# Tuning a minibinder against a nematode calpain domain

The target is a peptidase C2 calpain domain-containing protein from Tylenchomorpha, possibly just one domain of it. The site is a patch of strands and adjoining loops, with an exposed hydrophobic centre and a charged rim.

Target sequence: MWNIKVPYKKSQKEAGEWRGPTAAGCGNDAAKGGREAYFKNPVYHIALEDGSDDNCLLVDLRGPKEYSVGFDLVQVSSFRNRPFERKDSGAFRPGFTFLQLDQVPGGVYALRPMTFVSGQEGPFIIRVQCSCNFSIKKIQ

Starting binder, 68 residues: QSSSSEEEEDENFEEMAELWLQLRRLRERGASEEEFDRLFKRFMRKAAPYYDVDEEKRERLRRDLKSQ

The two are predicted to dock like this:
């Protein structure tokens, strides 16, 4: 096993679920609502404490192994209007995926966990690790 | 395969996820309150590492798992 120490100050897990209308999938199925489905997934706000605009952020998502899972991250606000291009976890992966970023401005970010296939219900765990203090709140 | 802590988290999550799915299936078929409560207790033991558990949150989660 090889481990590289990451300069993260805080780590927090947040439990959630895809269920009923929120088990909407990533928006790739026209028969299941298409792009409208994307907006129905659970959403969390990660609020980074003011201080640095050069933060390191690691987000991972764990769900049932039979589901291909993914997420994206969209800036809601920043303390100094620093730009942040939408990021995502890349290709949807069975059961686990992650996104590691540097140079993340302080501010608030919307995190949207999804399954690739619409209608897949089940629990998930988000873990957020950051070089600054932060909070996580479910907003939908 | 070399990190036993990651393997234990994977196994615990999978057990929790299976119990979550079983609870949903019990709800769908109208199982007895006794059968639901037995499984819910097992679920909460496996879910404890992932949830801040106090009695209010436990009761909310019980209601949520019973609802459609």
């Amino acid at each position: 096993m090889w481990n590289i120490k990451v300069p993260y100050k805080k780590s927090q897990k947040e439990a959630g679920e895809w269920r009923g209308p929120t088990a909407a999938g990533c928006g790739n199925d026209a028969a299941k609502g298409g792009r409208e489905a994307y907006f129905k997934n659970p959403v969390y706000h990660i609020a980074l404490e003011d201080g640095s605009d050069d933060n390191c952020l690691l987000v991972d998502l764990r769900g049932p192994k039979e589901y291909s899972v993914g997420f994206d991250l969209v800036q809601v606000s920043s303390f100094r209007n620093r730009p942040f291009e939408r990021k995502d976890s890349g290709a949807f992966r069975p059961g686990f995926t992650f996104l590691q970023l540097d140079q993340v401005p302080g501010g608030v970010y919307a995190l949207r966990p999804m399954t690739f296939v619409s209608g897949q219900e089940g629990p998930f765990i988000i873990r957020v690790q950051c070089s600054c203090n932060f909070s996580i709140k479910k907003i939908q | 395969q070399s990190s036993s802590s990651e393997e234990e988290e994977d196994e615990n999550f999978e057990e929790m996820a299976e119990l979550w799915l079983q609870l949903r299936r019990l709800r769908e078929r109208g199982a007895s309150e006794e059968e639901f409560d037995r499984l819910f207790k097992r679920f909460m033991r496996k879910a404890a590492p992932y949830y801040d558990v106090d009695e209010e949150k436990r009761e909310r989660l019980r209601r949520d798992l019973k609802s459609q």

Binder helix 1 lies across target Pro123 and Ile125, while binder Glu9 and Asp10 form salt bridges with target Lys13 and Arg62. All structures and binding changes here are a model's predictions, not experimental observations. Each mutant is built on and compared with the reference, meaning the best design so far.

## Helix 3 and the Gly63–Lys65 target loop

We begin with p.Leu61Arg in helix 3, where the leucine has no steady target contact. Basically, it pushes predicted binding downward. The model cannot place this mutant reliably, and the contacts offer no explanation.

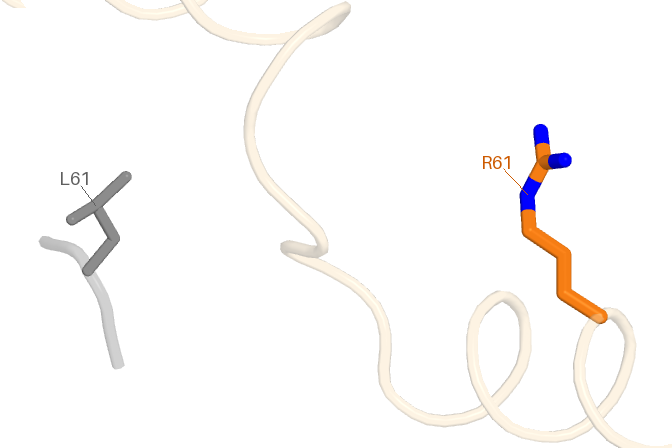
In p.Leu61Arg, overlaid on the starting pose, the old side chain is gray and the new one orange, with no target residue (blue in these close-ups) near enough to draw. The close-ups each come from a single predicted structure, whose polar contacts are dashed; the text counts only contacts that most of the models share.

The mutation p.Glu14Gln changes a helix 1 glutamate that rests on target Lys65, close to the like-charged target Glu66. Predicted affinity goes up sharply, and this becomes the reference. Gln14 hydrogen bonds to the backbone of target Gly63 and Lys65 and packs against Pro64 and Lys65, while binder Glu6 gains a salt bridge to target Arg62. The neutral amide probably helps twice, removing repulsion and supplying a hydrogen bond donor that a carboxylate lacks.

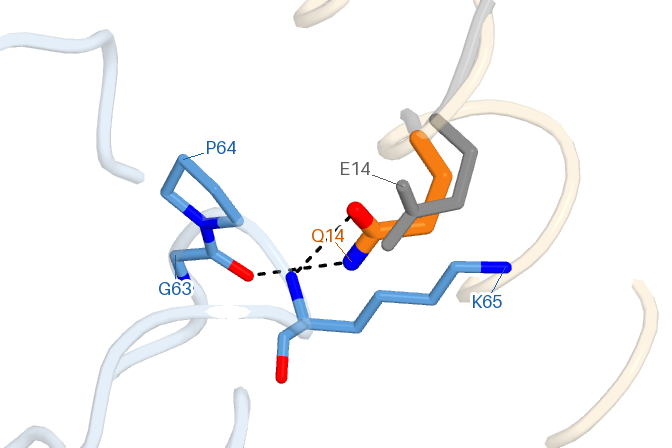
The p.Glu14Gln mutation beside target Gly63, Pro64 and Lys65.

## The helix 1 face around target Pro123

Next, p.Trp20Thr replaces an indole that hydrogen bonds to target Glu17 and lies against Glu17, Glu121, Gly122 and Pro123. Modelled binding is impaired. Thr20 reaches only Pro123, and a new salt bridge from binder Arg24 to target Glu17 apparently cannot make up for the lost coverage.

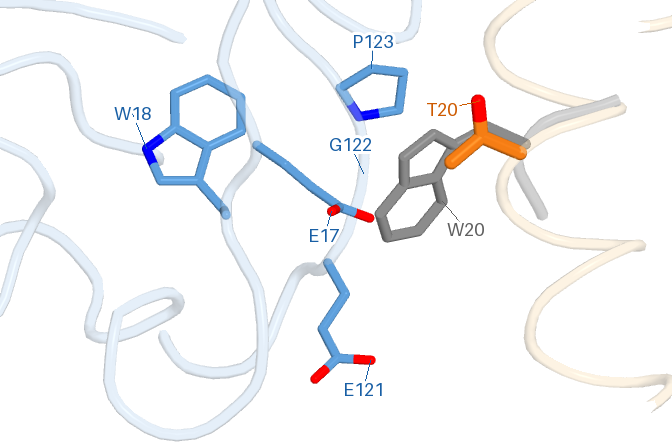
The p.Trp20Thr mutation with target Glu17, Trp18 and Glu121 to Pro123.

Pairing p.Gln14Glu with p.Trp20Phe alters both the loop-binding amide and that indole. This variant shows greatly reduced predicted binding. No dependable pose emerges. Each mutation removes a hydrogen bond donor, but their effects cannot be separated here.

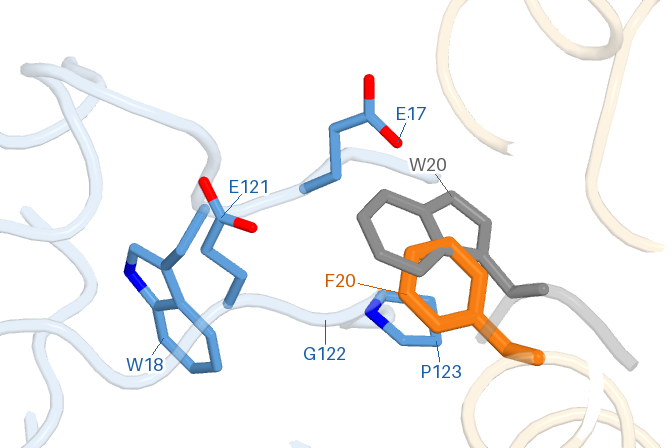
The p.Trp20Phe mutation with target Glu17, Trp18 and Glu121 to Pro123.

Binder Ala17 sits directly on target Pro123. Under p.Ala17Leu, computed binding is much worse. The placement becomes uncertain, perhaps because leucine fits poorly where the helix approaches the target so closely.

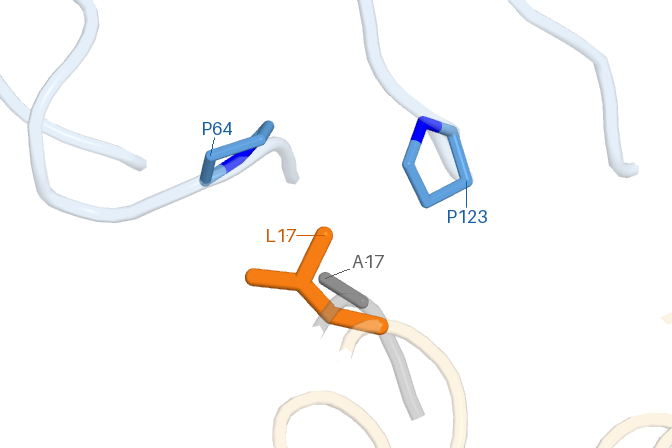
The p.Ala17Leu mutation near target Pro64 and Pro123.

Now p.Trp20His comes with p.Asp64Arg, changing the indole and a helix 3 aspartate that has a backbone hydrogen bond with target Arg19. Bottom line: far poorer predicted binding. His20 touches only target Gly122 and Pro123. Arg64 keeps the backbone bond and pairs with target Glu17, but brings positive charge next to Arg19, and binder Glu6 loses its salt bridge. The smaller ring and the repulsion could both contribute.

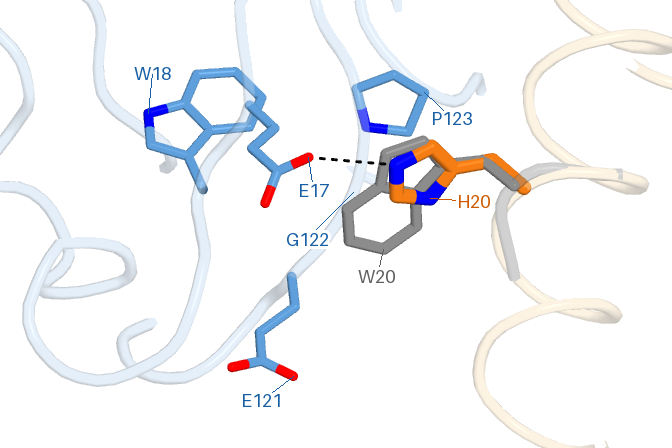
The p.Trp20His mutation with target Glu17, Trp18 and Glu121 to Pro123.

Binder Phe13 nestles among target Arg62, Gly63, Pro64, Pro123, Phe124 and Ile125. Basically, p.Phe13Thr pushes expected binding steeply downward. The model finds no convincing pose, plausibly because a short, polar side chain leaves this hydrophobic patch uncovered.

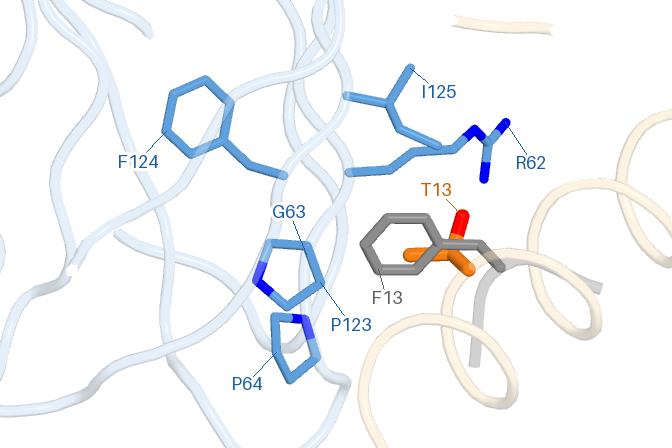
The p.Phe13Thr mutation amid target Arg62 to Pro64 and Pro123 to Ile125.

## Helices 2 and 3, behind the interface

The mutations p.Phe43Tyr and p.Arg58Tyr arrive together, at positions in helices 2 and 3 that have no lasting target contact. Predicted affinity goes up, and both are carried into the new reference. Neither tyrosine settles against the target, so contacts don't explain the gain. An effect on the binder's own fold is possible, and neither mutation can be credited alone.

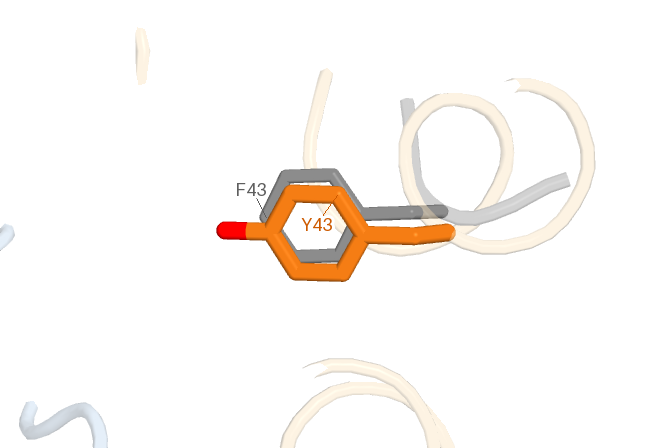
The p.Phe43Tyr mutation, with no target residue close enough to draw.

## The central patch and its edges

With p.Phe13Glu, a carboxylate replaces the ring lying between target Pro64 and Ile125. Predicted binding is severely impaired. There is no trustworthy pose. Although target Arg62 is nearby, burying a charge against mostly nonpolar surface is probably too costly.

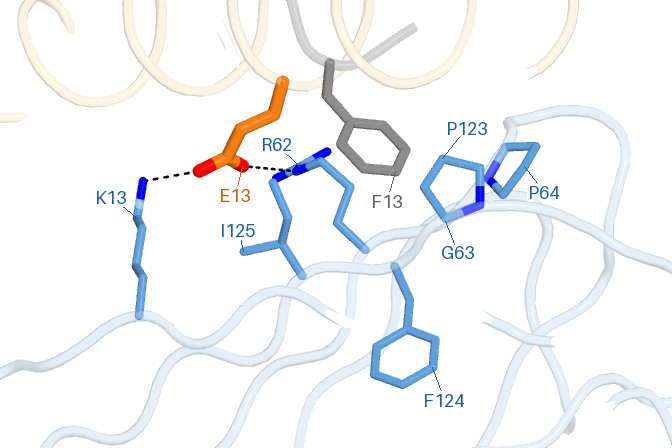
The p.Phe13Glu mutation with target Lys13, Arg62 to Pro64 and Pro123 to Ile125.

Combining p.Phe13Leu and p.Asp64Leu changes that central ring and the aspartate bonded to target Arg19. The variant shows much weaker modelled binding. Its placement is unresolved. Leucine may cover the patch less well than a flat ring, though position 64 could share the blame.

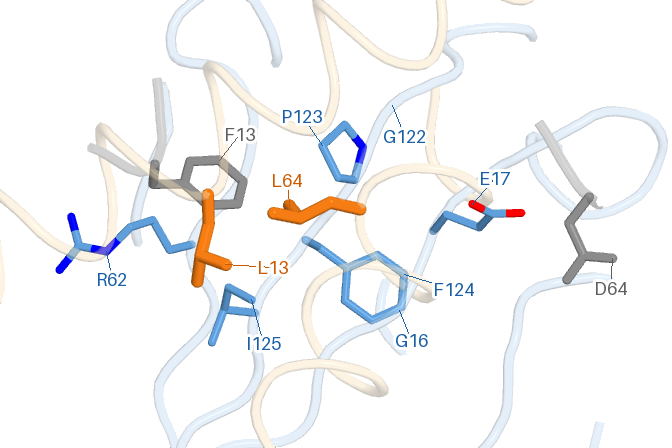
The p.Phe13Leu and p.Asp64Leu mutations overlaid on the reference pose, with target Gly16, Glu17, Arg62 and Gly122 to Ile125.

Another mutant joins p.Phe13Leu to p.Ala17Gly, altering two residues that touch target Pro123. Under this pair, expected binding is far worse. Again no pose is reliable. Both mutations trim packing surface, and glycine tends to loosen helices, so either could be responsible.

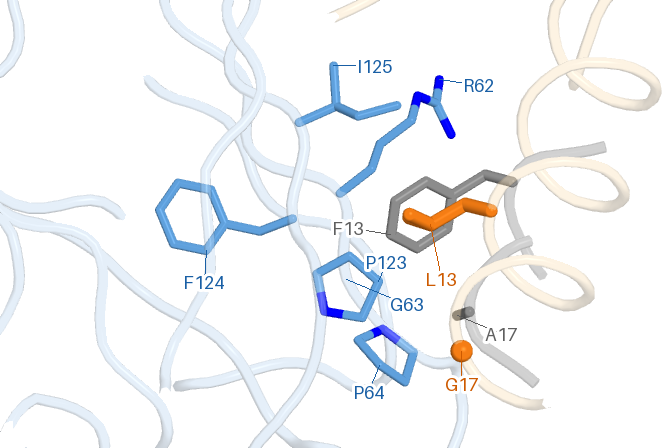
The p.Phe13Leu and p.Ala17Gly mutations with target Arg62 to Pro64 and Pro123 to Ile125.

In p.Ala17Trp, the methyl on target Pro123 becomes an indole. Bottom line: poorer predicted binding. Trp17 reaches target Pro64, Tyr67, Gly122 and Pro123, and contacts appear elsewhere, including a salt bridge from binder Arg24 to target Glu121. However, binder Gln14 loses both hydrogen bonds to the target loop. The ring seems to find room by shifting the helix, trading away well-placed interactions.

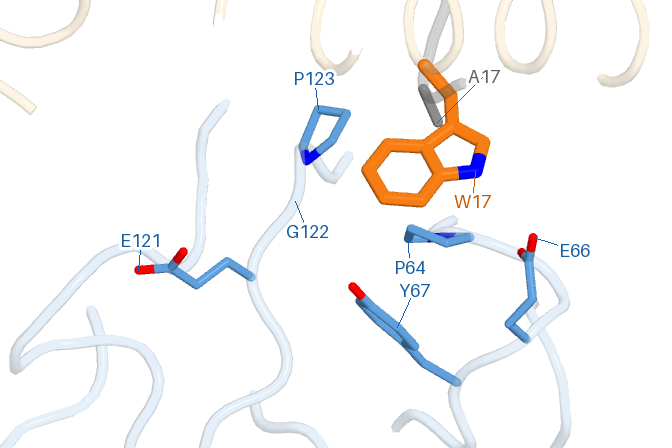
The p.Ala17Trp mutation with target Pro64, Glu66, Tyr67 and Glu121 to Pro123.

Here p.Trp20His is tested alone, replacing an indole that in this reference touches target Glu17, Arg19 and Glu121 to Pro123. Basically, it drives computed binding far downward. His20 keeps the hydrogen bond to target Glu17 but packs only against Glu17 and Pro123, and binder Asp64 loses its bond to target Arg19. The hydrogen bond appears insufficient without tryptophan's broad surface.

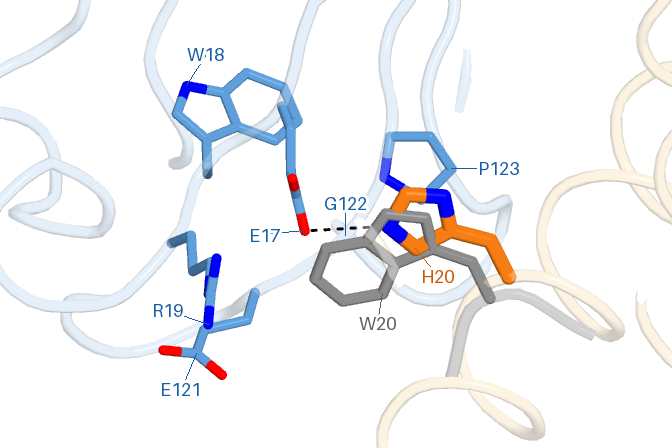
The p.Trp20His mutation with target Glu17 to Arg19 and Glu121 to Pro123.

The mutation p.Phe13Trp enlarges the ring seated between target Arg62 to Pro64 and Pro123 to Ile125. Predicted affinity drops sharply. Trp13 retains those neighbours except Pro64. That small difference hardly explains so large a loss, but it suggests that exact shape matters beyond aromatic character.

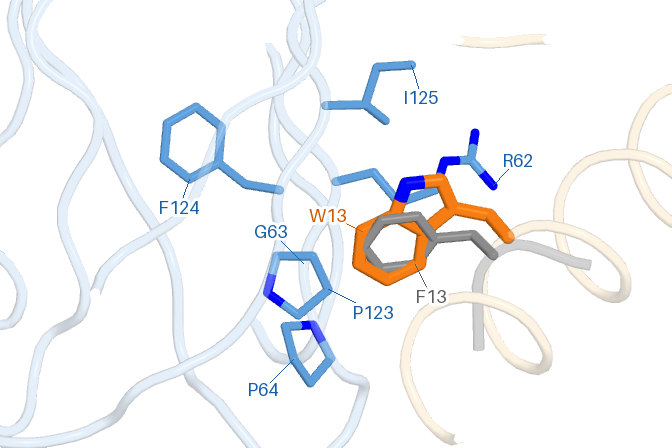
The p.Phe13Trp mutation amid target Arg62 to Pro64 and Pro123 to Ile125.

## The rim and the flanking loops

Binder Arg24 leans on target Arg19 despite their matching charges, and p.Arg24Glu reverses its sign. Modelled binding is impaired. Glu24 forms a salt bridge with target Arg19 but sits near target Glu121, while binder Arg27 comes close to target Arg19. On this mixed rim, the swap probably just relocates the repulsion.

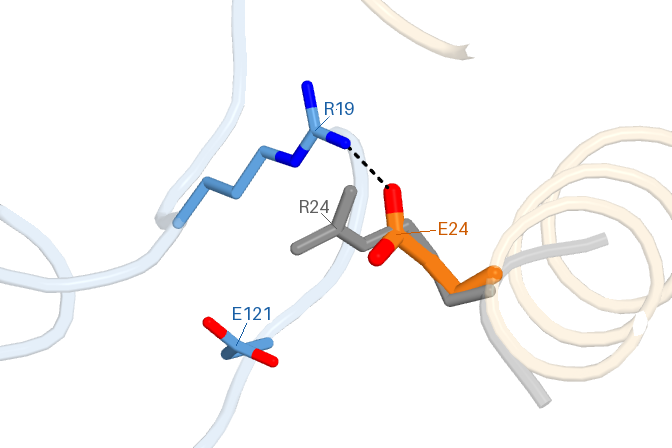
The p.Arg24Glu mutation with target Arg19 and Glu121.

With p.Ala17Val, the small residue against target Pro123 becomes branched. This variant shows reduced predicted binding. Valine adds contact with target Pro64, but binder Phe13 loses its own contact there, and the binder Glu6 salt bridge disappears. Even modest bulk seems to disturb the seating of the helix.

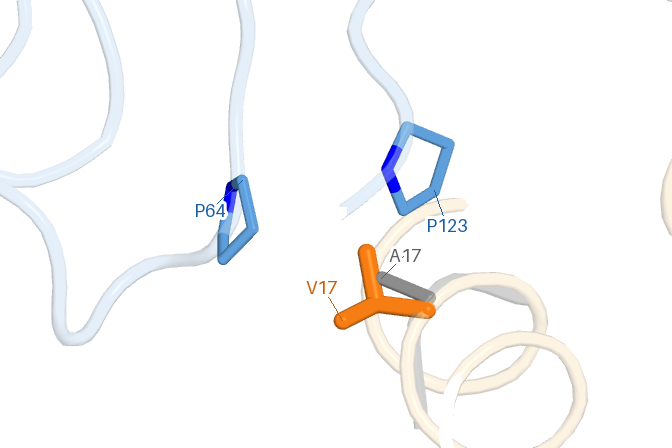
The p.Ala17Val mutation near target Pro64 and Pro123.

Next, p.Gln14Glu accompanies p.Tyr50Leu, changing the amide bonded to the target loop and a helix 2 tyrosine resting on target Ile125. Under these mutations, computed binding is worse. Leu50 still touches Ile125 and gains a backbone hydrogen bond with target Lys13. Glu14 keeps the bond to target Lys65, loses Gly63 and Pro64, and again approaches Glu66. That fits the earlier preference for glutamine, although the leucine's share is unknown.

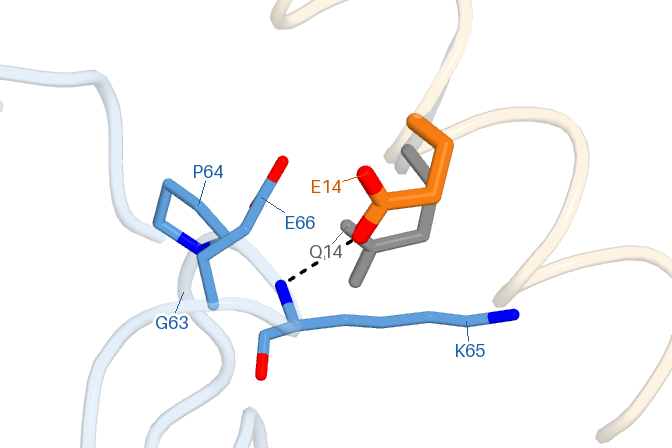
The p.Gln14Glu mutation beside target Gly63 to Glu66.

Now p.Leu61Arg is made in the current reference, where the leucine still has no steady hold on the target. Bottom line: improved predicted binding, and the mutation is kept. Arg61 forms a salt bridge with target Glu17. Binder Asp64 gains one with target Arg19, although it also lies near target Glu17. Since the same mutation fared worse in the starting design, this network probably depends on one or more of the mutations adopted in between.

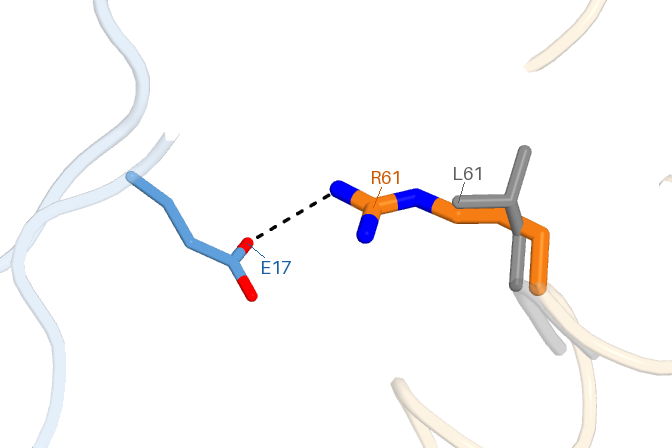
The p.Leu61Arg mutation with target Glu17.

## What this target wants

The best design carries p.Glu14Gln, p.Phe43Tyr, p.Arg58Tyr and p.Leu61Arg. Its modelled interface is confident, and its predicted binding is far better than the starting binder's.

Final sequence: QSSSSEEEEDENFQEMAELWLQLRRLRERGASEEEFDRLFKRYMRKAAPYYDVDEEKYERRRRDLKSQ

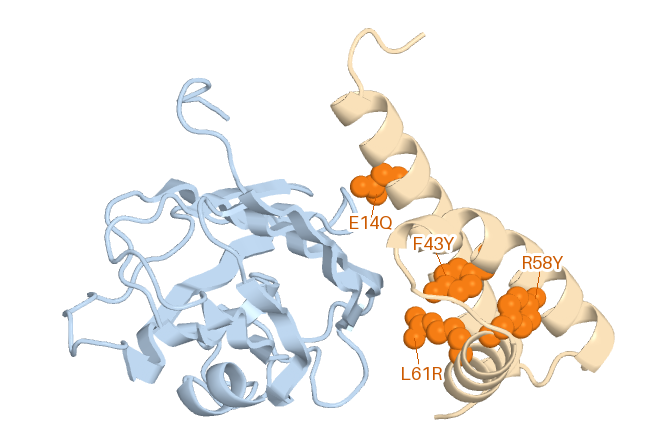
The whole final complex, with the target pale blue, the binder pale orange and side chains that differ from the start as orange spheres.

The predictions favor a closely fitted helix 1 over target Pro123: phenylalanine at binder position 13, alanine at 17, and tryptophan at 20 for both coverage and a hydrogen bond. At binder position 14 they favor neutral glutamine, which engages the target loop's backbone without repelling its Glu66.

Around that core, the favored design pairs binder Glu9, Asp10 and Asp64 with target Lys13, Arg62 and Arg19, though these pairings are not tested singly. Binder Arg61 complements target Glu17 in the background that includes Gln14, Tyr43 and Tyr58.

The predictions argue against reshaping binder Phe13, enlarging Ala17, shrinking Trp20, or placing glutamate at 14 or 24. An added contact is worth little here if it unsettles the central packing or brings a new like-charge neighbour.